# Computational notebook: a nanobody against an anti-sigma factor antagonist

## The target and its site

The target was an anti-sigma factor antagonist from Acidobacteriota, possibly one domain of a longer protein. Proteins of this family typically bind an anti-sigma factor and so release the sigma factor it holds.

Target sequence: MKITKRDHEGITILYPEGKITLGDGDQELGEAVRTVLEAGSRRIILNLSKVSYLDSSGVGELVGCYTSIKNKGGELRICGMNSRIFNLITMTSLHSVFDVKETEEESLAGF

The binder was a nanobody, a single antibody domain that reaches its target mainly through three loops, CDR1, CDR2 and CDR3.

Starting binder: EVQLVESGGGVVQPGGSLRLSCVASRITIRHRMMAWYRQTPGNQRDWLATITSKGYTLYADSVKGRFTVSRDNAKNTVYLQMNSLRPEDTALYYCRDLPEFYWGQGTLVTVSS

Predicted structure:
Amino acid sequence: MKITKRDHEGITILYPEGKITLGDGDQELGEAVRTVLEAGSRRIILNLSKVSYLDSSGVGELVGCYTSIKNKGGELRICGMNSRIFNLITMTSLHSVFDVKETEEESLAGF
Amino acid sequence: EVQLVESGGGVVQPGGSLRLSCVASRITIRHRMMAWYRQTPGNQRDWLATITSKGYTLYADSVKGRFTVSRDNAKNTVYLQMNSLRPEDTALYYCRDLPEFYWGQGTLVTVSS
């Protein structure tokens, strides 16, 4: 799995590409988030527009990223979910916890 | 067939504590995300807490700071420690295997005012 990063006016945007599943992409995402937190980022956007699939381990990794960011006083916004991923987030009741936007522009607004 | 069996419910005074258990059979919870929900009559089940396979936890605002979810993979069991209980916590409590949507039968918690 490939993850690119942008900085936009103090906001760190991560662009994972591919699948986030047990043993395939989940560890890379967690490490990328840890790295930007250690570098001082506190406003983080995960743009999932190039993520094709999550399993329950991938959802668990999103929870881990969320908690790690919150524990450091940061904030996470998520955008770009396809309908399959969004349905999984709703079915696991995590839509009430995550700050989910449809587009990256919406995630940037007021961030 | 998969079974989730909740236990530990009972009657408790406001401010009291209870520890709920959820024992799974015919699945192992080691790689599964598990959750607790509660339900009052005539209402939908409300999400309370989630624990991931790696042990990360999340809580609904209504219970944050009062409830703690934990797991013991060796015993195939998930726990919900409930402190500072209030009359509005009176409900049937369920554990759930996510995302496979297996439910237990529930355990009743009554907080008398």

Residues in both chains were numbered sequentially along the sequences shown, not by an antibody scheme. Every structure and every binding effect below was calculated, not measured, and whether any of these designs really binds is unknown.

The site lay mostly on target helices. One stretch ran from S56 through V59, G60, E61, V63 and G64 to Y66, T67 and S68; another included L88, M91, T92, L94, S96 and V97. Two loop residues, L22 and S93, completed it. The surface was therefore mixed: greasy side chains, small glycines, hydroxyl groups and one acid, E61.

In the starting model, binder M33 in CDR1 lay against target V59 and T92. From CDR2, T52 met G60 and V63, K54 formed a salt bridge with E61, Y56 sat over G64, and L58 nestled among V63, Y66 and V97. From CDR3, L98 touched T92, P99 touched S56, and F101 covered M91. Two framework residues helped: Y37 hydrogen-bonded to S93, and W47 rested on S93 and V97.

Each round changed one or two binder residues in the current lead, the best design up to that point. A mutation was carried forward only if its round produced a new lead.

## Round 1: T28S and M33L

Both mutations were in CDR1 of the binder. Together they gave a predicted gain, and the pair became the current lead. Residue 28 had no steady contact with the target before or after. At 33, methionine had touched target V59 and T92; leucine kept V59 and met S56 and G60 instead of T92. Both side chains are hydrophobic, so the swap preserved the character of the contact with V59. The two mutations were not separated, so neither can claim the gain.

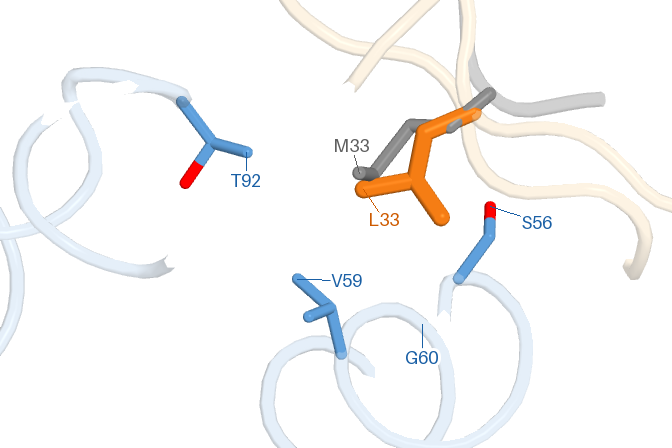
Close-up of M33L, with the old side chain in gray, the new one in orange and target residues S56, V59, G60 and T92 in blue. Dashes in these pictures mark polar contacts in a single prediction; the text counts only contacts that most of the models share.

## Round 2: T52D and Y56T

This round altered two CDR2 positions in the binder. The result was a large predicted loss, and the lead from round 1 stayed. Before the change, T52 had sat against target G60 and V63, and Y56 against G64. The model of the double mutant did not settle into a trustworthy placement, so no new contacts could be read. One plausible reason is that D52 would bring a negative charge beside hydrophobic V63, but the contribution of Y56T was not isolated.

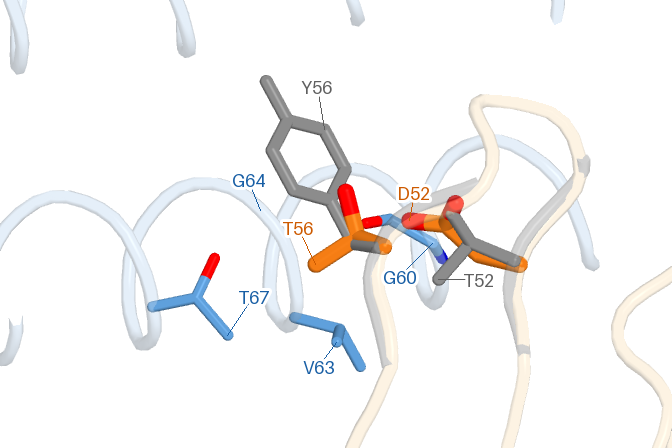
Close-up of T52D and Y56T, with the variant laid onto the earlier design's pose near target residues G60, V63, G64 and T67.

## Round 3: L98E

Here a greasy CDR3 residue of the binder was exchanged for an acidic one. The round brought a predicted gain, and L98E joined T28S and M33L in the current lead. Both L98 and its replacement E98 lay against target T92, while L33 nearby lost its touch on S56. Threonine carries a polar hydroxyl, so a charged neighbor may be at ease there, though the contact list alone does not explain the improvement.

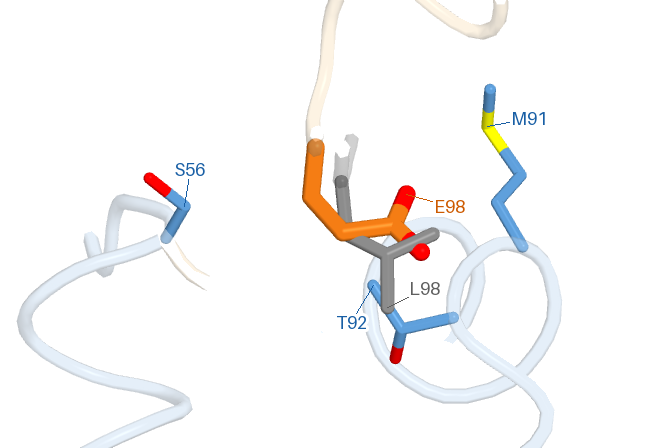
Close-up of L98E beside target residues S56, M91 and T92.

## Round 4: L58F and R96D

One mutation fell in CDR2 and the other in CDR3. A large predicted loss followed, leaving the lead unchanged. L58 had been in contact with target V63, Y66 and V97; F58 kept V63 and V97 but traded Y66 for L94. R96 had hydrogen-bonded through its side chain to the backbone of M91, and D96 made no steady contact.

The whole binder also moved in the model. Y37 swapped its bond with S93 for one to the backbone of M91, W47 left V97, and Y56 left G64. New contacts appeared as well: the backbone of H31 bonded to S57, and L33 met S56. Replacing a positive side chain with a shorter negative one probably cost the bond at 96, but the round cannot divide the loss between the two mutations.

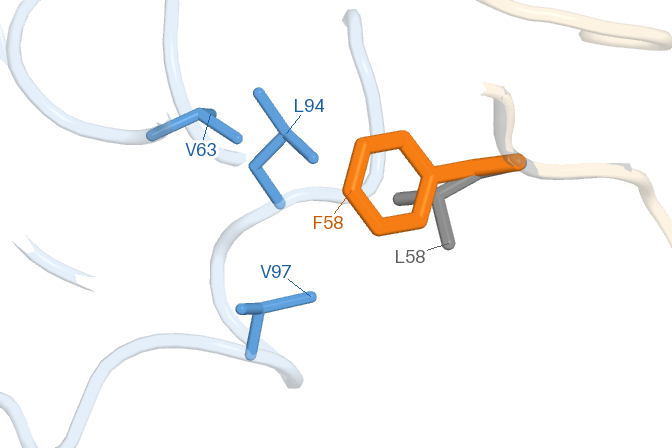
Close-up of L58F, with the old binder laid onto the new pose, beside target residues V63, L94 and V97.

## Round 5: H31G and L58Y

These mutations touched CDR1 and CDR2 of the binder. Again the prediction was a large loss, and the current lead held. H31 had rested on target L22, and L58 on V63, Y66 and V97. With both replaced, no dependable placement emerged. Glycine has no side chain with which to reach L22, and tyrosine brings a bulkier, more polar group than leucine to a largely hydrophobic patch. Either change could have contributed.

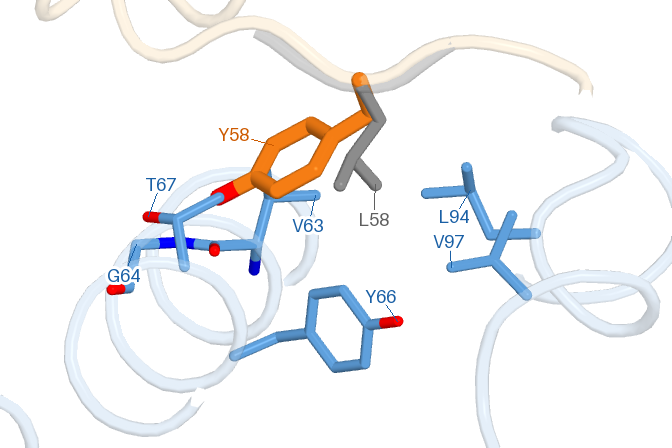
Close-up of L58Y, with the variant laid onto the earlier design's pose near target residues V63, G64, Y66, T67, L94 and V97.

## Round 6: R96N

This single mutation in CDR3 tested position 96 by itself. It came out as a plain predicted loss, so R96 remained in the lead. The arginine side chain had hydrogen-bonded to the backbone of target M91; asparagine made no steady contact. The backbone of L33 picked up a hydrogen bond to S56, evidently without making up the difference. Asparagine is polar too, but shorter, which may be why the M91 bond disappeared.

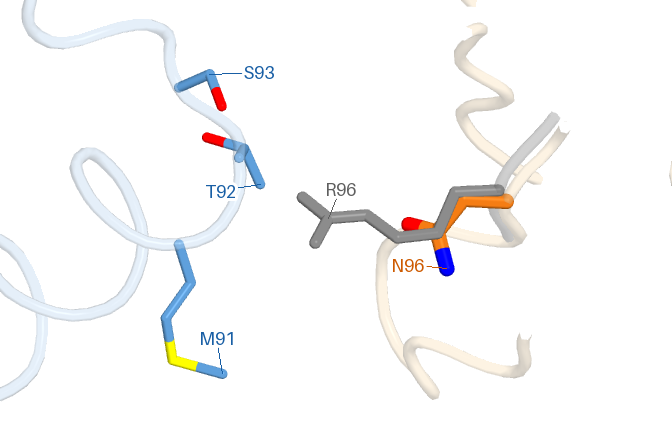
Close-up of R96N beside target residues M91, T92 and S93.

## Round 7: T50E

At the start of CDR2, a small neutral side chain gave way to a longer, negatively charged one. The predicted loss was large, and the lead was kept. T50 had only grazed target T92 and L94. With E50 in place, the modelled complex was no longer reliable. A likely reason is that a full charge is poorly suited to the neighborhood of hydrophobic L94. A residue with little contact of its own could evidently still matter to the prediction.

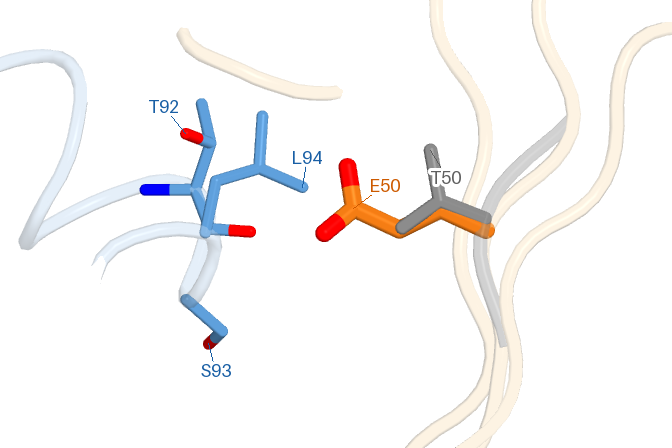
Close-up of T50E beside target residues T92, S93 and L94.

## Round 8: E98D and F101R

Both mutations were in the binder's CDR3. The prediction hardly moved, and with no real gain the current lead stayed in place. D98 kept the contact with target T92 that E98 had made, as might be expected from a shorter side chain of the same charge. F101 had covered M91, whereas R101 found no steady partner. P99 meanwhile gained contacts with L88, M91 and T92, which may have offset the loss of the phenylalanine. Because the mutations came together, opposing effects could be hidden.

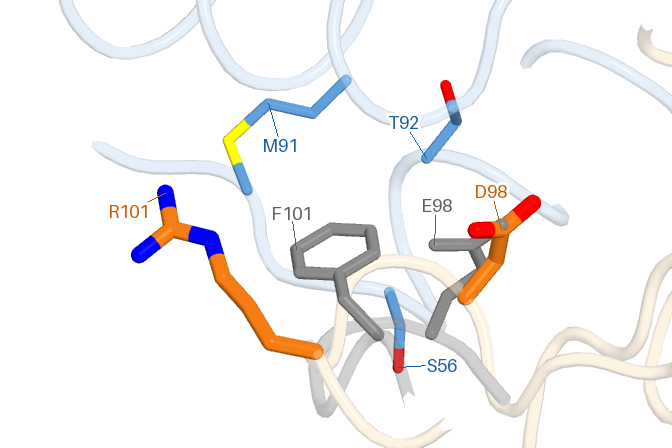
Close-up of E98D and F101R beside target residues S56, M91 and T92.

## Round 9: E98I and F101L

The same two CDR3 positions were changed again, this time both to aliphatic residues. This pair produced a large predicted loss, and the lead did not change. On paper the contacts looked healthy: I98 still touched target T92 and added a backbone hydrogen bond to S56, and L101 still lay on M91. The contacts therefore do not account for the drop. Losing the charge at 98 is one candidate and losing the aromatic ring at 101 another, but the round could not tell them apart.

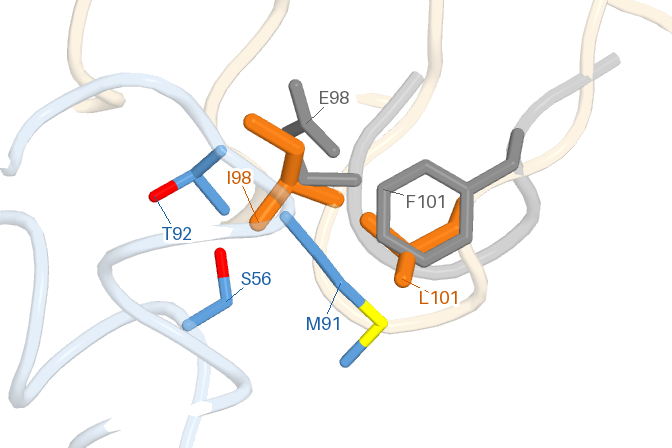
Close-up of E98I and F101L beside target residues S56, M91 and T92.

## Round 10: L33S

Position 33 in CDR1 now received a small polar residue. A large predicted loss resulted, and L33 stayed in the lead. The leucine had been resting on target V59 and T92; the serine version gave no trustworthy placement. Serine offers far less hydrophobic surface to V59, the probable source of the trouble.

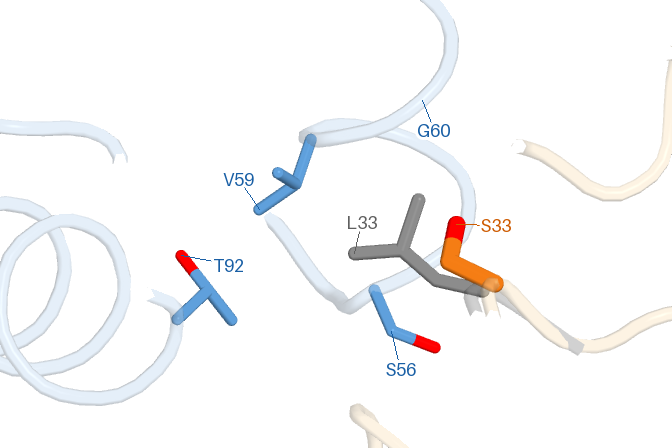
Close-up of L33S, with the variant laid onto the earlier design's pose near target residues S56, V59, G60 and T92.

## Round 11: L33Y and Y56F

A tyrosine was introduced in CDR1 while another was removed from CDR2. The outcome was a large predicted loss, with no change of lead. L33 had met target V59 and T92, and Y56 had met G64; neither replacement could be placed with confidence. Tyrosine is much bulkier than leucine and may not have fitted at 33. Y56F removed only a hydroxyl, but its share of the loss remained unknown.

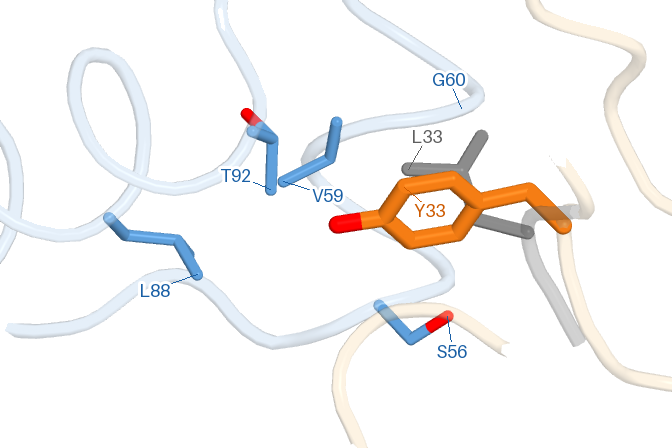
Close-up of L33Y beside target residues S56, V59, G60, L88 and T92.

## Round 12: L33Q

Glutamine, polar but uncharged, took the place of leucine in CDR1. The model predicted a large loss, and the current lead survived. The contacts of L33 with target V59 and T92 were replaced by no dependable arrangement. Glutamine is closer to leucine in size than serine is, so polarity beside V59 seems the likelier problem here.

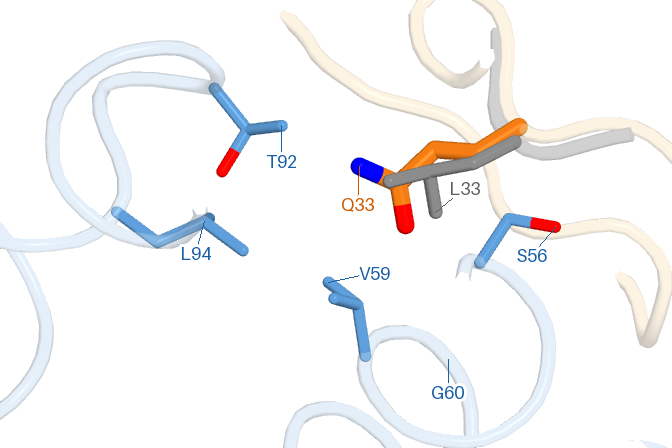
Close-up of L33Q beside target residues S56, V59, G60, T92 and L94.

## Round 13: L33D

The next replacement at 33 carried a negative charge. It too gave a large predicted loss, and leucine was retained. Once more the contacts with target V59 and T92 gave way to an unreliable model. Aspartate would have placed a charge against hydrophobic V59, a poor match in simple chemical terms.

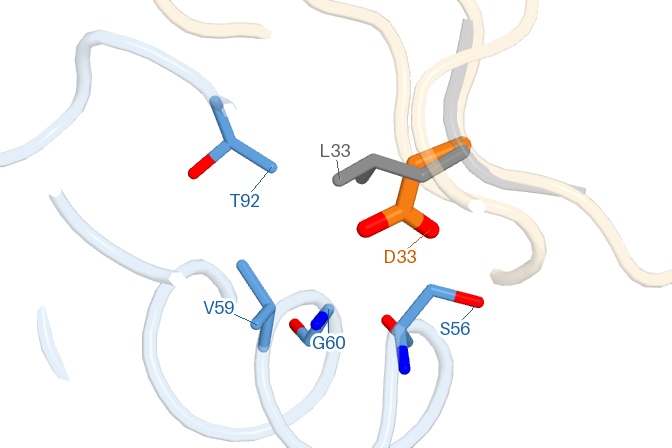
Close-up of L33D, with the variant laid onto the earlier design's pose near target residues S56, V59, G60 and T92.

## Round 14: P99V

In CDR3, proline was replaced by valine. This yielded a large predicted gain, and P99V entered the current lead alongside T28S, M33L and L98E. The side chain at 99 made only a glancing contact with target S56 both before and after. What changed was its neighbor: E98 gave up its contact with T92, and its backbone formed a hydrogen bond to S56. Proline's ring restricts the backbone, so valine may have let the loop settle differently.

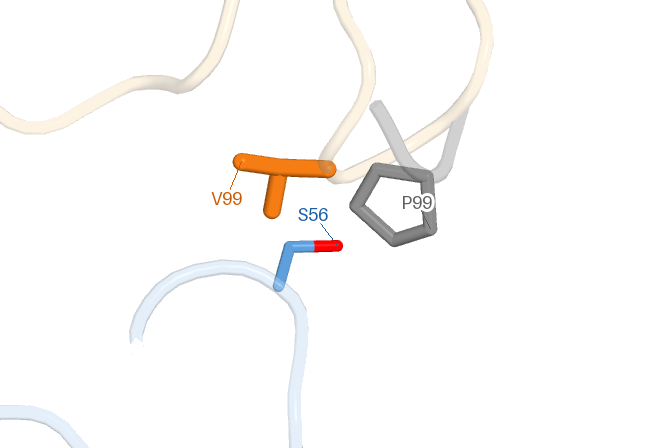
Close-up of P99V beside target residue S56.

## Round 15: Y56R

A long, positively charged side chain replaced the CDR2 tyrosine. The round ended in a plain predicted loss, and Y56 stayed. In the current lead, Y56 had lain against target G64 and T67. R56 kept G64 and hydrogen-bonded to T67 and S68, so more hydrogen bonds did not mean a better prediction. None of those target residues carries a negative charge to balance the arginine, which may be part of the cost.

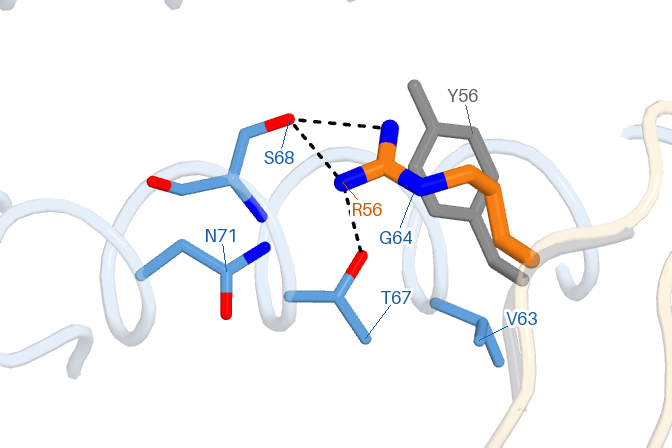
Close-up of Y56R beside target residues V63, G64, T67, S68 and N71.

## Round 16: L58G

This mutation took away the whole side chain at 58 in CDR2. The loss was predicted to be large, and the lead kept its leucine. L58 had filled the space among target V63, Y66 and V97, and the glycine version had no reliable placement. With no side chain, glycine could not supply that hydrophobic contact.

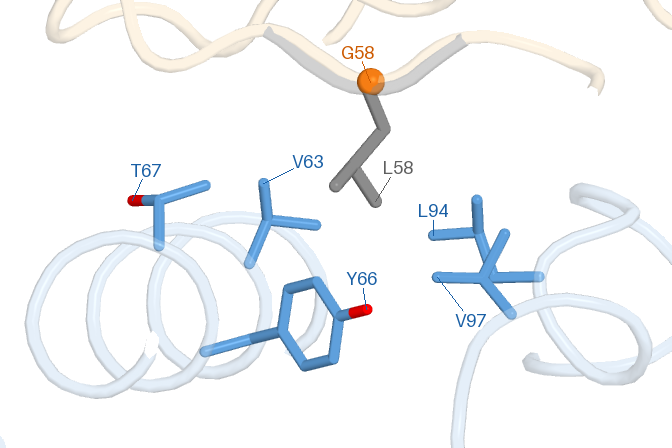
Close-up of L58G, with the variant laid onto the earlier design's pose near target residues V63, Y66, T67, L94 and V97.

## Round 17: Y56N and V99Q

The pair joined a CDR2 mutation to one in CDR3. Its predicted effect was neither a clear gain nor a clear loss, so the current lead stood. N56 still touched target G64 and replaced the tyrosine's contact with T67 by a hydrogen bond. Q99, like V99, only brushed S56. E98 returned to T92 and lost its backbone bond to S56. An uncharged polar residue may suit the surroundings of T67, though compensation between the two mutations cannot be excluded.

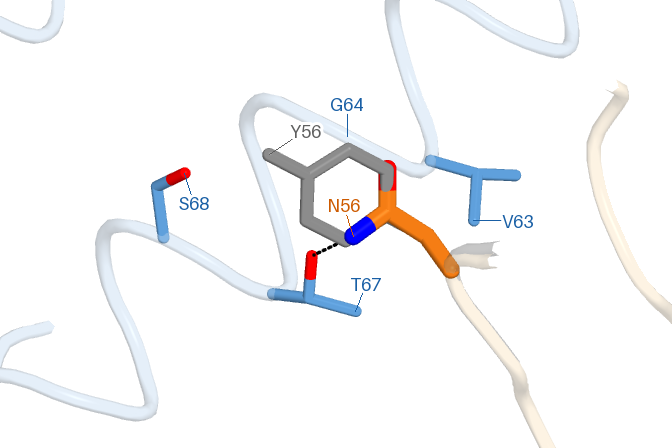
Close-up of Y56N beside target residues V63, G64, T67 and S68.

## The final lead

The best design was the one from round 14, carrying T28S, M33L, L98E and P99V. Against the starting binder it showed a large predicted gain, with a confidently modelled interface.

Final binder: EVQLVESGGGVVQPGGSLRLSCVASRISIRHRLMAWYRQTPGNQRDWLATITSKGYTLYADSVKGRFTVSRDNAKNTVYLQMNSLRPEDTALYYCRDEVEFYWGQGTLVTVSS

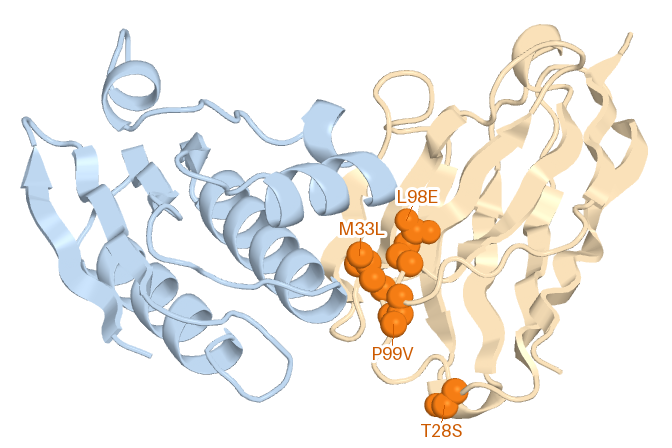
The whole final complex, with the target in pale blue, the binder in pale orange and the side chains that differ from the start as orange spheres.

## What this target wants from a binder

The predictions favored a hydrophobic core with selected polar contacts around it. At 33, facing target V59, they favored leucine; serine, glutamine and aspartate each failed alone, and tyrosine failed in a pair. At 58, leucine suited V63, Y66 and V97. Glycine was clearly worse, while phenylalanine and tyrosine fared badly only in company with other mutations.

R96 earned its place through its side-chain bond to the backbone of M91, and asparagine there was worse. At 98 an acid looked favorable: glutamate improved on leucine, and aspartate was tolerated in a pair. Isoleucine appeared in a poor pair, so its own effect is uncertain. At 99, valine was better than proline, and glutamine held up in a pair. The backbone bond from 98 to S56 was no guarantee, since it also appeared in the losing round 9.

Position 56 favored tyrosine over arginine, with asparagine a possible alternative. F101 covered M91 and T92 in the final model, but the paired tests left its importance open. T52, against G60 and V63, was tested only in a losing pair. K54, paired with E61, and the framework contacts of Y37 and W47 were never mutated, so keeping them is prudent rather than proven.

The clearest things to avoid, on these predictions, were polar or charged residues at 33, an acid at 50 and the loss of the side chain at 58.